Side-chain requirements of a nanobody designed against a Flavobacteriales peptidoglycan peptidase

A tyrosine set in a β-strand, among isoleucines, lysines and acidic residues, is the most distinctive feature of the site examined here. The target is a peptidoglycan peptidase from unclassified Flavobacteriales, and the binder is a 122-residue nanobody. Nothing was measured: every structure and outcome below is a computed prediction.

Target sequence: MIKLLFLHKSHKPYSFLWLFIIIACANFYCTKNNTLKFQNGDLLFQDLDSSPLCDAIEKVTNSIDDLNFSHVGIITLINKKEYVLEAFVNGVDTIPLKQFLKRSLNQDNEPKVIVGRLKEEFSSYIPKAIENGFELIGKEYDEEFKINNDKFYCSELIYEIFLNSNNNSLFELQPMTYKHDDKIIDIWVEYFNKLGIPVPESEPGINPGGISLSNKINIIHKFY

Starting design: AVQLQASGGGFVQPGGSLRLSCAASGFTFSYVNMGWFRQAPGKEREFVSAISKKGGSTYYADSVKGRFTISRDNSKNTVYLQMNSLRAEDTATYYCAAVFGSYFEEEYVPYWGQGTQVTVSS

Predicted structure:
């Protein structure tokens, strides 16, 4: 009993300093975590781990800070728990925020996600957008990248849920391009040939990078 | 307000059967996956079973596979758990839950029912 207490006490100078360092680091980490609070409507711009298709999307898309985004989702709080509403491989659905962040990490294990928040003058649109998004749960992923076909790709979902009764959205459609150096990239030719449709060059669309450049949002956090 | 009302619990002998029901309100039932969880006295709540929003996919904990069957009736906003070949270790409070995606950990469940007691004893 006394020898064990002396062993703990002889370790106390180093253990106390070690514990002080751990407590200080833990307090710093907890304080940092407590300053980041997600809100309904926060946009998560994501660089998905590479496939040839994700790389091709990124190659033809401009984004904030020259980052490469192939995906976007929107935060929804459900009974104070954080979810991401998205159009992904299984269609329109929700995923827990922690799972969304884990699926694409850099070499330092940081989520490849940048967070945007609508400017205050647009925040009133968020409740209806979330409601619209929930009504779309179960819709298929739009592999054809066509507006108004009752299927949704990631950024098309964001455009759609922010439509008002006059068919105006907070985010604008743009003519889409599948070209690099004035030529349609071969992977896109192969992709659309497999679908049996022509490459929809210059058709209206929207991409995650384009949303990231909107003057209607502020970038509030970068995980990487 | 979201409400999940579980019922159909009771006392049953080993090898017996029970059918649990969970009536849901306060959300569009056909948009949401549904699940059953259970908590034995002194233990953590654990996943039992889940069913996709259209009923096309079902999931089971290893401890209940082959004995329990989950189903749903979207016209009645109700999810069911048929429990056959009951064992003493199935004794627990059973909770129905709204489940989003295919992530069945308790921390990802936003809405819980009140629970219904199942007791398996001779």
């Amino acid at each position: 009993m006394i020898k064990l207490l002396f062993l703990h006490k002889s370790h106390k100078p180093y253990s106390f300093l070690w514990l002080f360092i751990i407590i200080a680091c833990a307090n710093f980490y907890c304080t940092k975590n407590n300053t980041l609070k997600f809100q309904n409507g926060d946009l998560l711009f994501q660089d998905l781990d590479s496939s040839p298709l994700c790389d091709a999307i990124e190659k033809v898309t401009n984004s904030i800070d020259d980052l490469n985004f192939s995906h976007v989702g929107i935060i929804t709080l459900i009974n104070k728990k954080e979810y991401v509403l998205e159009a992904f491989v299984n269609g329109v659905d929700t995923i827990p925020l922690k799972q969304f962040l884990k699926r694409s990490l850099n070499q330092d294990n940081e989520p490849k996600v940048i967070v945007g928040r609508l400017k205050e003058e647009f925040s009133s649109y968020i409740p209806k957008a979330i409601e619209n998004g929930f009504e779309l749960i179960g819709k298929e992923y739009d592999e054809e990248f066509k507006i108004n076909n009752d299927k949704f790709y990631c950024s098309e979902l964001i455009y759609e849920i922010f439509l008002n009764s006059n068919n105006n959205s907070l985010f604008e459609l743009q003519p889409m391009t599948y070209k690099h150096d004035d030529k349609i990239i071969d992977i896109w030719v192969e992709y659309f040939n497999k679908l049996g449709i022509p490459v929809p060059e210059s058709e209206p669309g929207i991409n995650p990078g384009g949303i990231s450049l909107s003057n209607k949002i502020n970038i509030i956090h970068k995980f990487y | 307000a979201v409400q999940l009302q579980a019922s159909g619990g009771g006392f049953v002998q080993p090898g017996g059967s029970l059918r649990l029901s969970c009536a849901a309100s306060g959300f569009t039932f056909s948009y949401v996956n549904m699940g059953w969880f259970r908590q034995a006295p002194g233990k953590e709540r654990e996943f039992v079973s889940a069913i996709s929003k259209k009923g096309g996919s079902t999931y089971y904990a290893d401890s209940v596979k082959g004995r329990f069957t989950i189903s749903r009736d979207n016209s009645k906003n109700t999810v069911y758990l048929q429990m056959n070949s009951l064992r003493a270790e199935d004794t627990a409070t059973y909770y129905c839950a709204a489940v989003f995606g295919s992530y069945f950990e308790e921390e990802y469940v936003p809405y819980w029912g009140q629970g219904t007691q199942v007791t398996v004893s001779s």

Residues are numbered sequentially along each chain, not by an antibody scheme, and CDR1 to CDR3 are the binder's recognition loops.

(1) Pro110 to Leu, in the binder's CDR3, is expected to lower affinity relative to the starting design, which is retained. Neither protein is placed reliably on the target, so contacts cannot explain the difference.

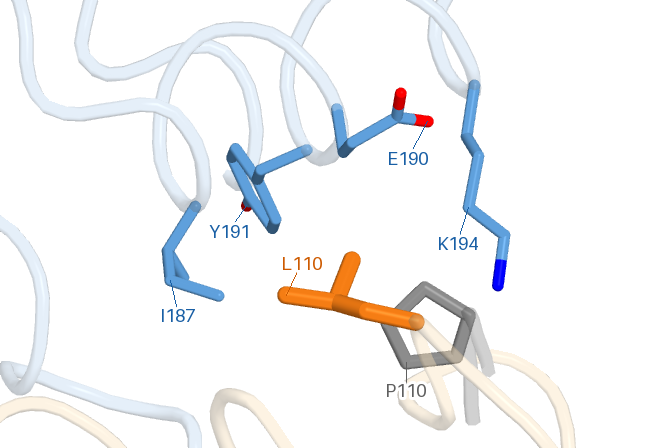
Pro110 to Leu, with the old binder laid onto the new pose, showing the old side chain in gray, the new in orange, and target Ile187, Glu190, Tyr191 and Lys194 in blue. The close-ups each come from a single predicted structure, whose polar contacts are dashed; the description keeps to bonds found in a majority of the models.

(2) For Pro110 to Val, the prediction is weaker affinity than that of the starting design. Valine is close to proline in size but lacks the ring that restrains the backbone. The binding position remains uncertain, and the mutation is dropped.

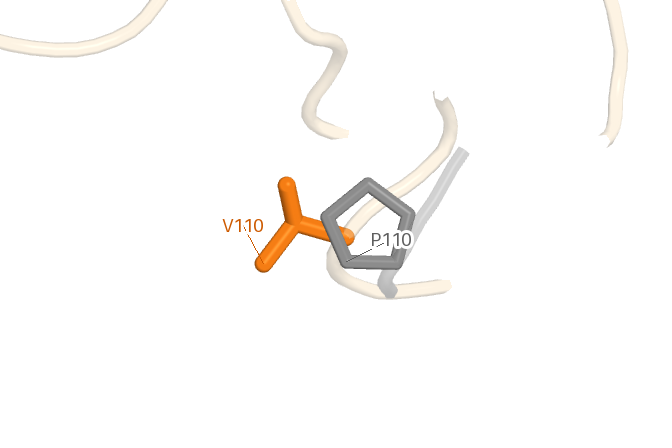
Pro110 to Val, with the old binder laid onto the new pose and no target residue near enough to draw.

(3) The mutant combining Lys53 to Arg in CDR2 with Tyr108 to Asn in CDR3 looks like a step backward in the model. The first mutation keeps a positive charge, while the second trades an aromatic ring for a small amide. With two changes and no dependable complex, neither can be blamed, and the starting design stays.

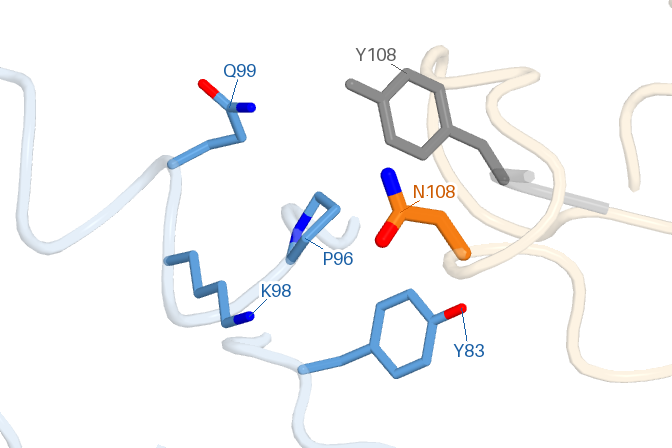
Tyr108 to Asn, beside target Tyr83, Pro96, Lys98 and Gln99.

(4) Once Pro110 to Asp is introduced, the predicted interaction weakens, again without a trustworthy pose, and proline is kept. A charged replacement and two hydrophobic ones all fare worse, which suggests that proline's restraint on the shape of CDR3 is what matters.

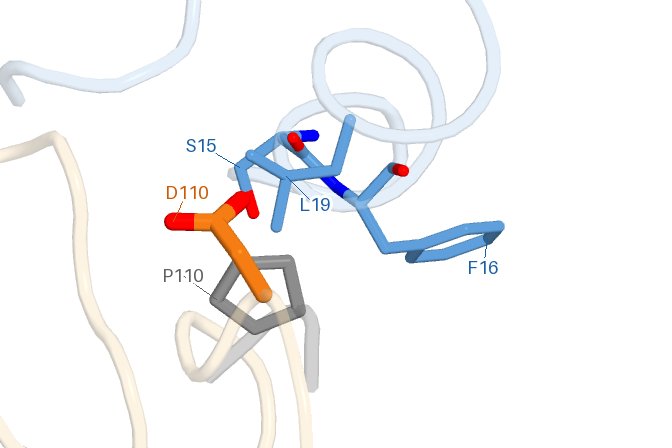
Pro110 to Asp, with the old binder laid onto the new pose, near target Ser15, Phe16 and Leu19.

(5) Lys53 to Arg together with Phe100 to Ile in CDR3 is expected to raise affinity greatly, and the binder now adopts a well-defined position. Its Ile100 rests against target Tyr83, Thr94, Ile95 and Pro96, while its Arg53 lies against target Ile137 and hydrogen bonds to that residue's backbone. A compact, branched side chain may fit this largely nonpolar strand surface better than a phenyl ring, although neither mutation is tested alone. Both are carried forward in the best design so far.

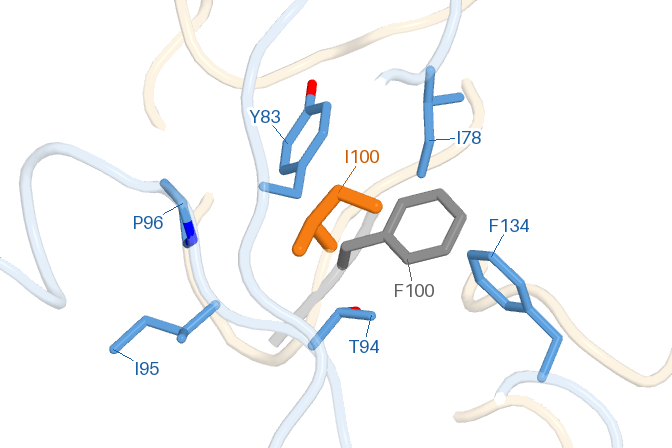
Phe100 to Ile, among target Ile78, Tyr83, Thr94, Ile95, Pro96 and Phe134.

(6) For Tyr31 to Arg in CDR1 with Glu107 to Gly in CDR3, predicted affinity is far weaker. Beforehand, binder Tyr31 leans on target Phe134 and Glu135, and binder Glu107 forms a salt bridge with target Lys98 and a backbone hydrogen bond to Lys81. The mutant has no reliable placement and is discarded. Glycine removes the charge and may loosen the loop, but its effect cannot be separated from that of the arginine.

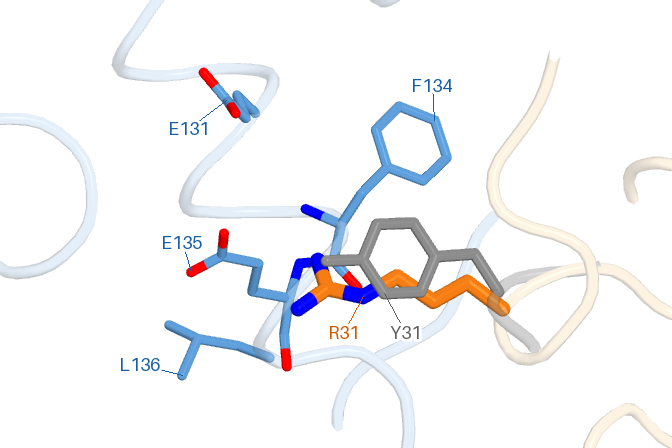
Tyr31 to Arg, with the mutant laid onto the earlier design's pose, near target Glu131, Phe134, Glu135 and Leu136.

(7) The Tyr111 to Asn mutant, altered in CDR3, looks like a large step backward in the model. The binder's tyrosine covers target Ile78 and Asn79, whereas with asparagine the whole complex becomes uncertain. A short polar side chain probably cannot replace the ring's broad contact with the isoleucine, and Tyr111 stays.

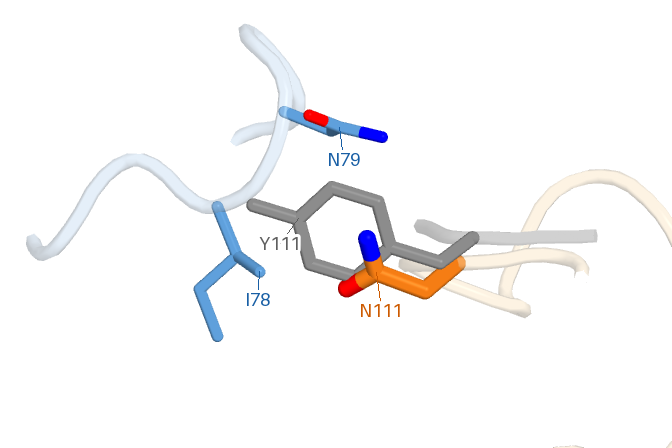
Tyr111 to Asn, beside target Ile78 and Asn79.

(8) Once Tyr108 to Trp is introduced, the modelled interaction weakens sharply. Binder Tyr108 fits against target Pro96, Lys98 and Gln99, with a hydrogen bond to Gln99 and a backbone hydrogen bond to Tyr83. Tryptophan yields no settled pose and is rejected. Aromatic character alone seems insufficient, perhaps because the indole is too bulky or lacks tyrosine's hydroxyl.

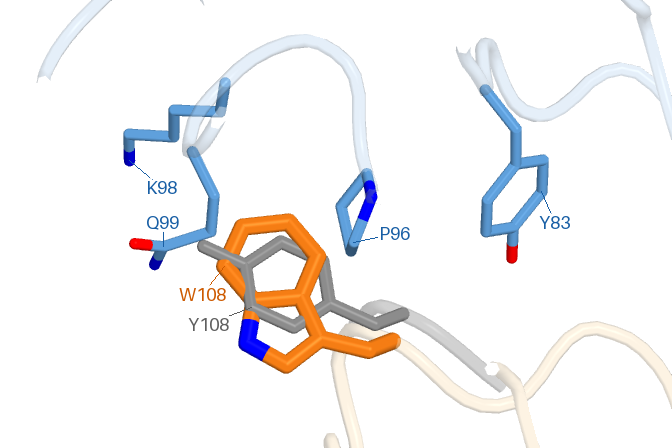
Tyr108 to Trp, beside target Tyr83, Pro96, Lys98 and Gln99.

(9) Arg53 to Leu in the binder is expected to raise affinity. Leucine gives up arginine's hydrogen bond to the backbone of target Ile137 but stays in contact with that loop residue. Pairing two aliphatic side chains may be worth more than a bond that requires a charged group to shed water. Leu53 joins the best design so far.

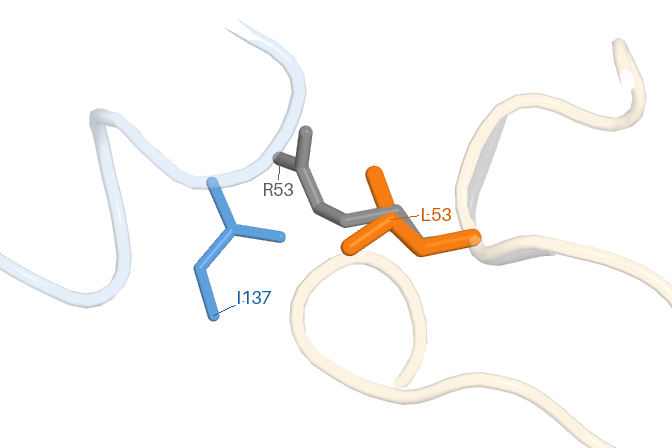
Arg53 to Leu, with the old binder laid onto the new pose, beside target Ile137.

(10) For Val32 to Phe in CDR1, the prediction is improved affinity. Valine makes no consistent contact with the target, whereas phenylalanine reaches target Ile78. The gain plausibly comes from burying more nonpolar surface, and this mutant becomes the best design so far.

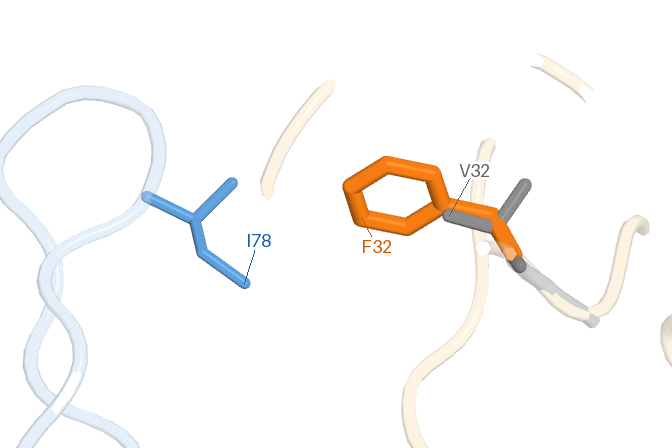
Val32 to Phe, beside target Ile78.

(11) The mutant pairing Tyr31 to Ser with Leu53 to Lys looks like a major setback in the model. Binder Tyr31 lies against target Phe134 and Glu135 and by now hydrogen bonds to the latter, but serine only grazes Glu135. Binder Lys53 exchanges leucine's packing on target Ile137 for a hydrogen bond to its backbone. The binder also shifts: its Phe32 leaves target Ile78, its Ile100 trades target Tyr83 and Ile95 for Ile78 and Phe134, and its Ser102 gains a hydrogen bond to target Asp93. The new contacts apparently fail to repay the lost packing, and neither mutation is kept.

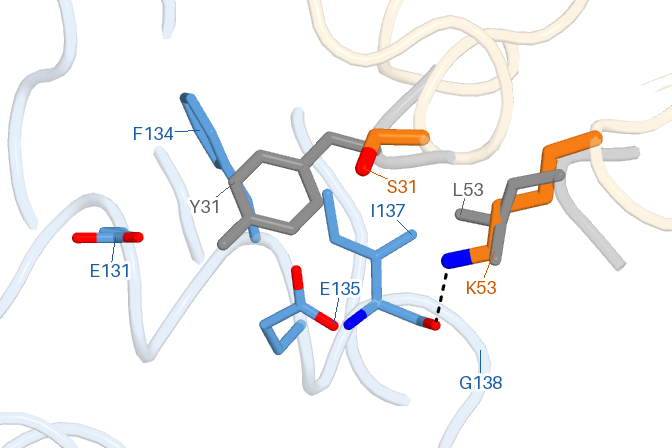
Tyr31 to Ser and Leu53 to Lys, near target Glu131, Phe134, Glu135, Ile137 and Gly138.

(12) Once Tyr103 to Phe and Tyr108 to Leu are introduced in CDR3, the predicted interaction weakens greatly. Binder Tyr103 ordinarily contacts target Ile95, Pro96 and Gln99, sharing the last two with binder Tyr108. The mutant loses two hydroxyls and one ring from this patch and cannot be positioned with confidence. Either mutation could be responsible, and both tyrosines are retained.

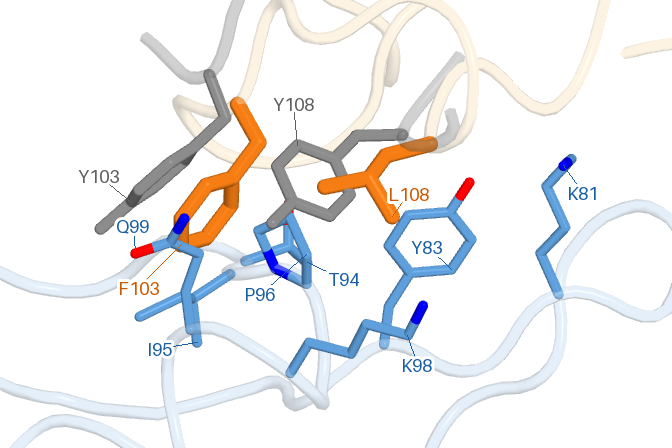
Tyr103 to Phe and Tyr108 to Leu, with the mutant laid onto the earlier design's pose, near target Tyr83, Ile95, Pro96, Lys98 and Gln99.

(13) Tyr31 to Lys in the binder is expected to leave affinity about the same. Lysine preserves the contacts with target Phe134 and Glu135, adds Ile137, and hydrogen bonds to the backbones of Glu135 and Ile137. Elsewhere, binder Phe32 reaches target Phe134, and binder Lys54 touches target Gly138 and bonds to its backbone. Lysine's long hydrocarbon stem may stand in for the ring, but the added contacts bring no clear advantage, so Tyr31 remains.

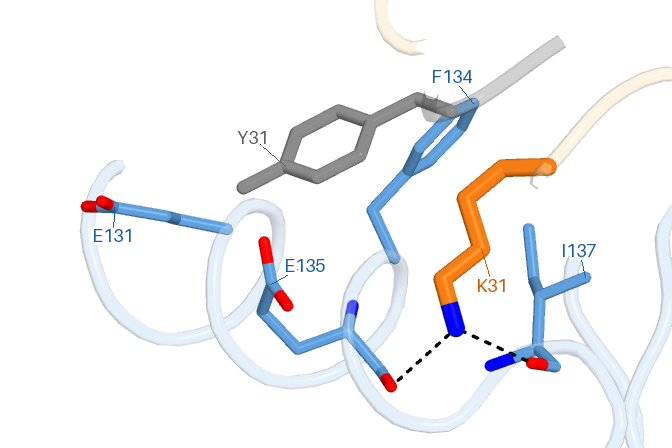
Tyr31 to Lys, beside target Glu131, Phe134, Glu135 and Ile137.

(14) For Tyr31 to Phe with Tyr111 to Arg, computed affinity is much weaker, and no dependable pose remains. Phenylalanine lacks the hydroxyl available for bonding to target Glu135, and arginine puts a charge where a ring covered target Ile78 and Asn79. Mutant 7 makes binder position 111 a plausible cause, although the two effects are not separated. The pair is dropped.

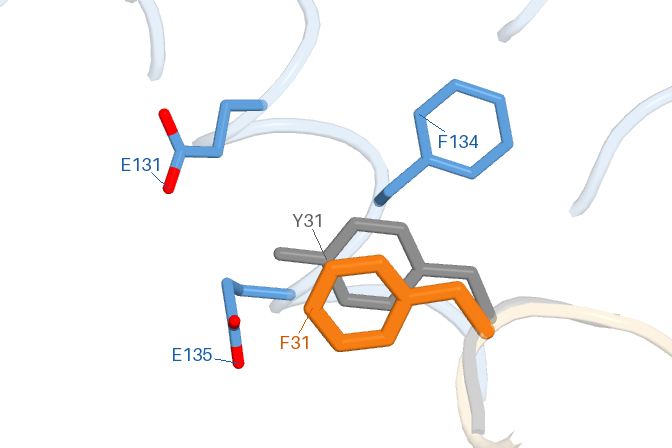
Tyr31 to Phe, with the mutant laid onto the earlier design's pose, near target Glu131, Phe134 and Glu135.

(15) The Tyr108 to Asn mutant, this time a single mutation, looks like a step backward in the model. Asparagine keeps the backbone hydrogen bond to target Tyr83 and the contact with Pro96, but no longer reaches Lys98 or Gln99. The salt bridge between binder Glu107 and target Lys98 also disappears, suggesting that the tyrosine helps hold that pair together. Tyr108 is kept.

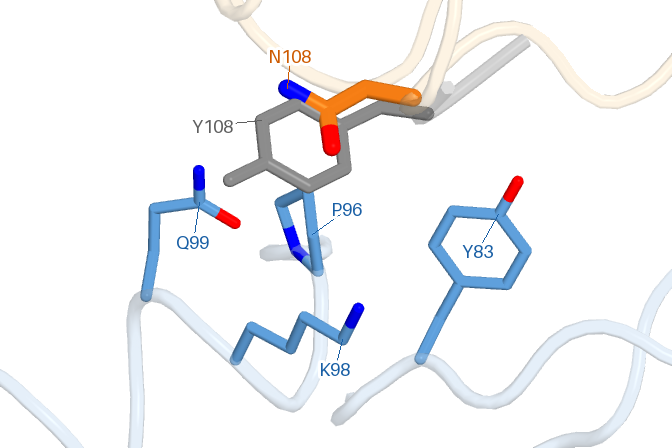
Tyr108 to Asn, with target Tyr83, Pro96, Lys98 and Gln99.

The best design overall is mutant 10, which differs from the start by Val32 to Phe, Lys53 to Leu and Phe100 to Ile. It is predicted to bind far better than the starting design, through a confidently modelled interface.

Final design: AVQLQASGGGFVQPGGSLRLSCAASGFTFSYFNMGWFRQAPGKEREFVSAISLKGGSTYYADSVKGRFTISRDNSKNTVYLQMNSLRAEDTATYYCAAVIGSYFEEEYVPYWGQGTQVTVSS

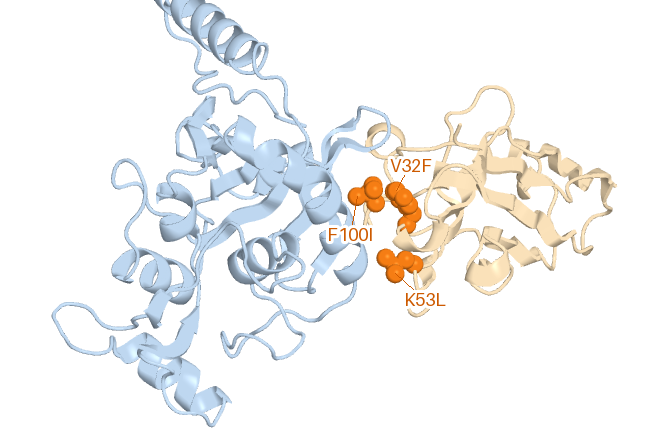
The whole final complex, with the target in pale blue, the binder in pale orange, and the mutated side chains Phe32, Leu53 and Ile100 as orange spheres.

Against this target, the predictions favor a CDR3 that covers the strand surface with closely fitted, largely nonpolar side chains. Binder position 100 suits a compact isoleucine against target Tyr83 and Thr94 to Pro96. Tyrosines at binder positions 103 and 108 share target Pro96 and Gln99, while a glutamate at 107 pairs with target Lys98. Binder Pro110 rests on target Ile78 and Tyr83 and makes a backbone hydrogen bond to Asn79, with binder Tyr111 covering Ile78 and Asn79 alongside it. The evidence for positions 100, 103 and 107 comes only from double mutants.

In the binder's other loops, the predictions favor phenylalanine at 32 to reach target Ile78, leucine at 53 against target Ile137, and a side chain at 31 long enough to span target Phe134 and Glu135, either tyrosine or lysine. They disfavor replacing Pro110, enlarging or shrinking Tyr108, putting a small polar residue at 111, and giving up nonpolar packing for extra hydrogen bonds.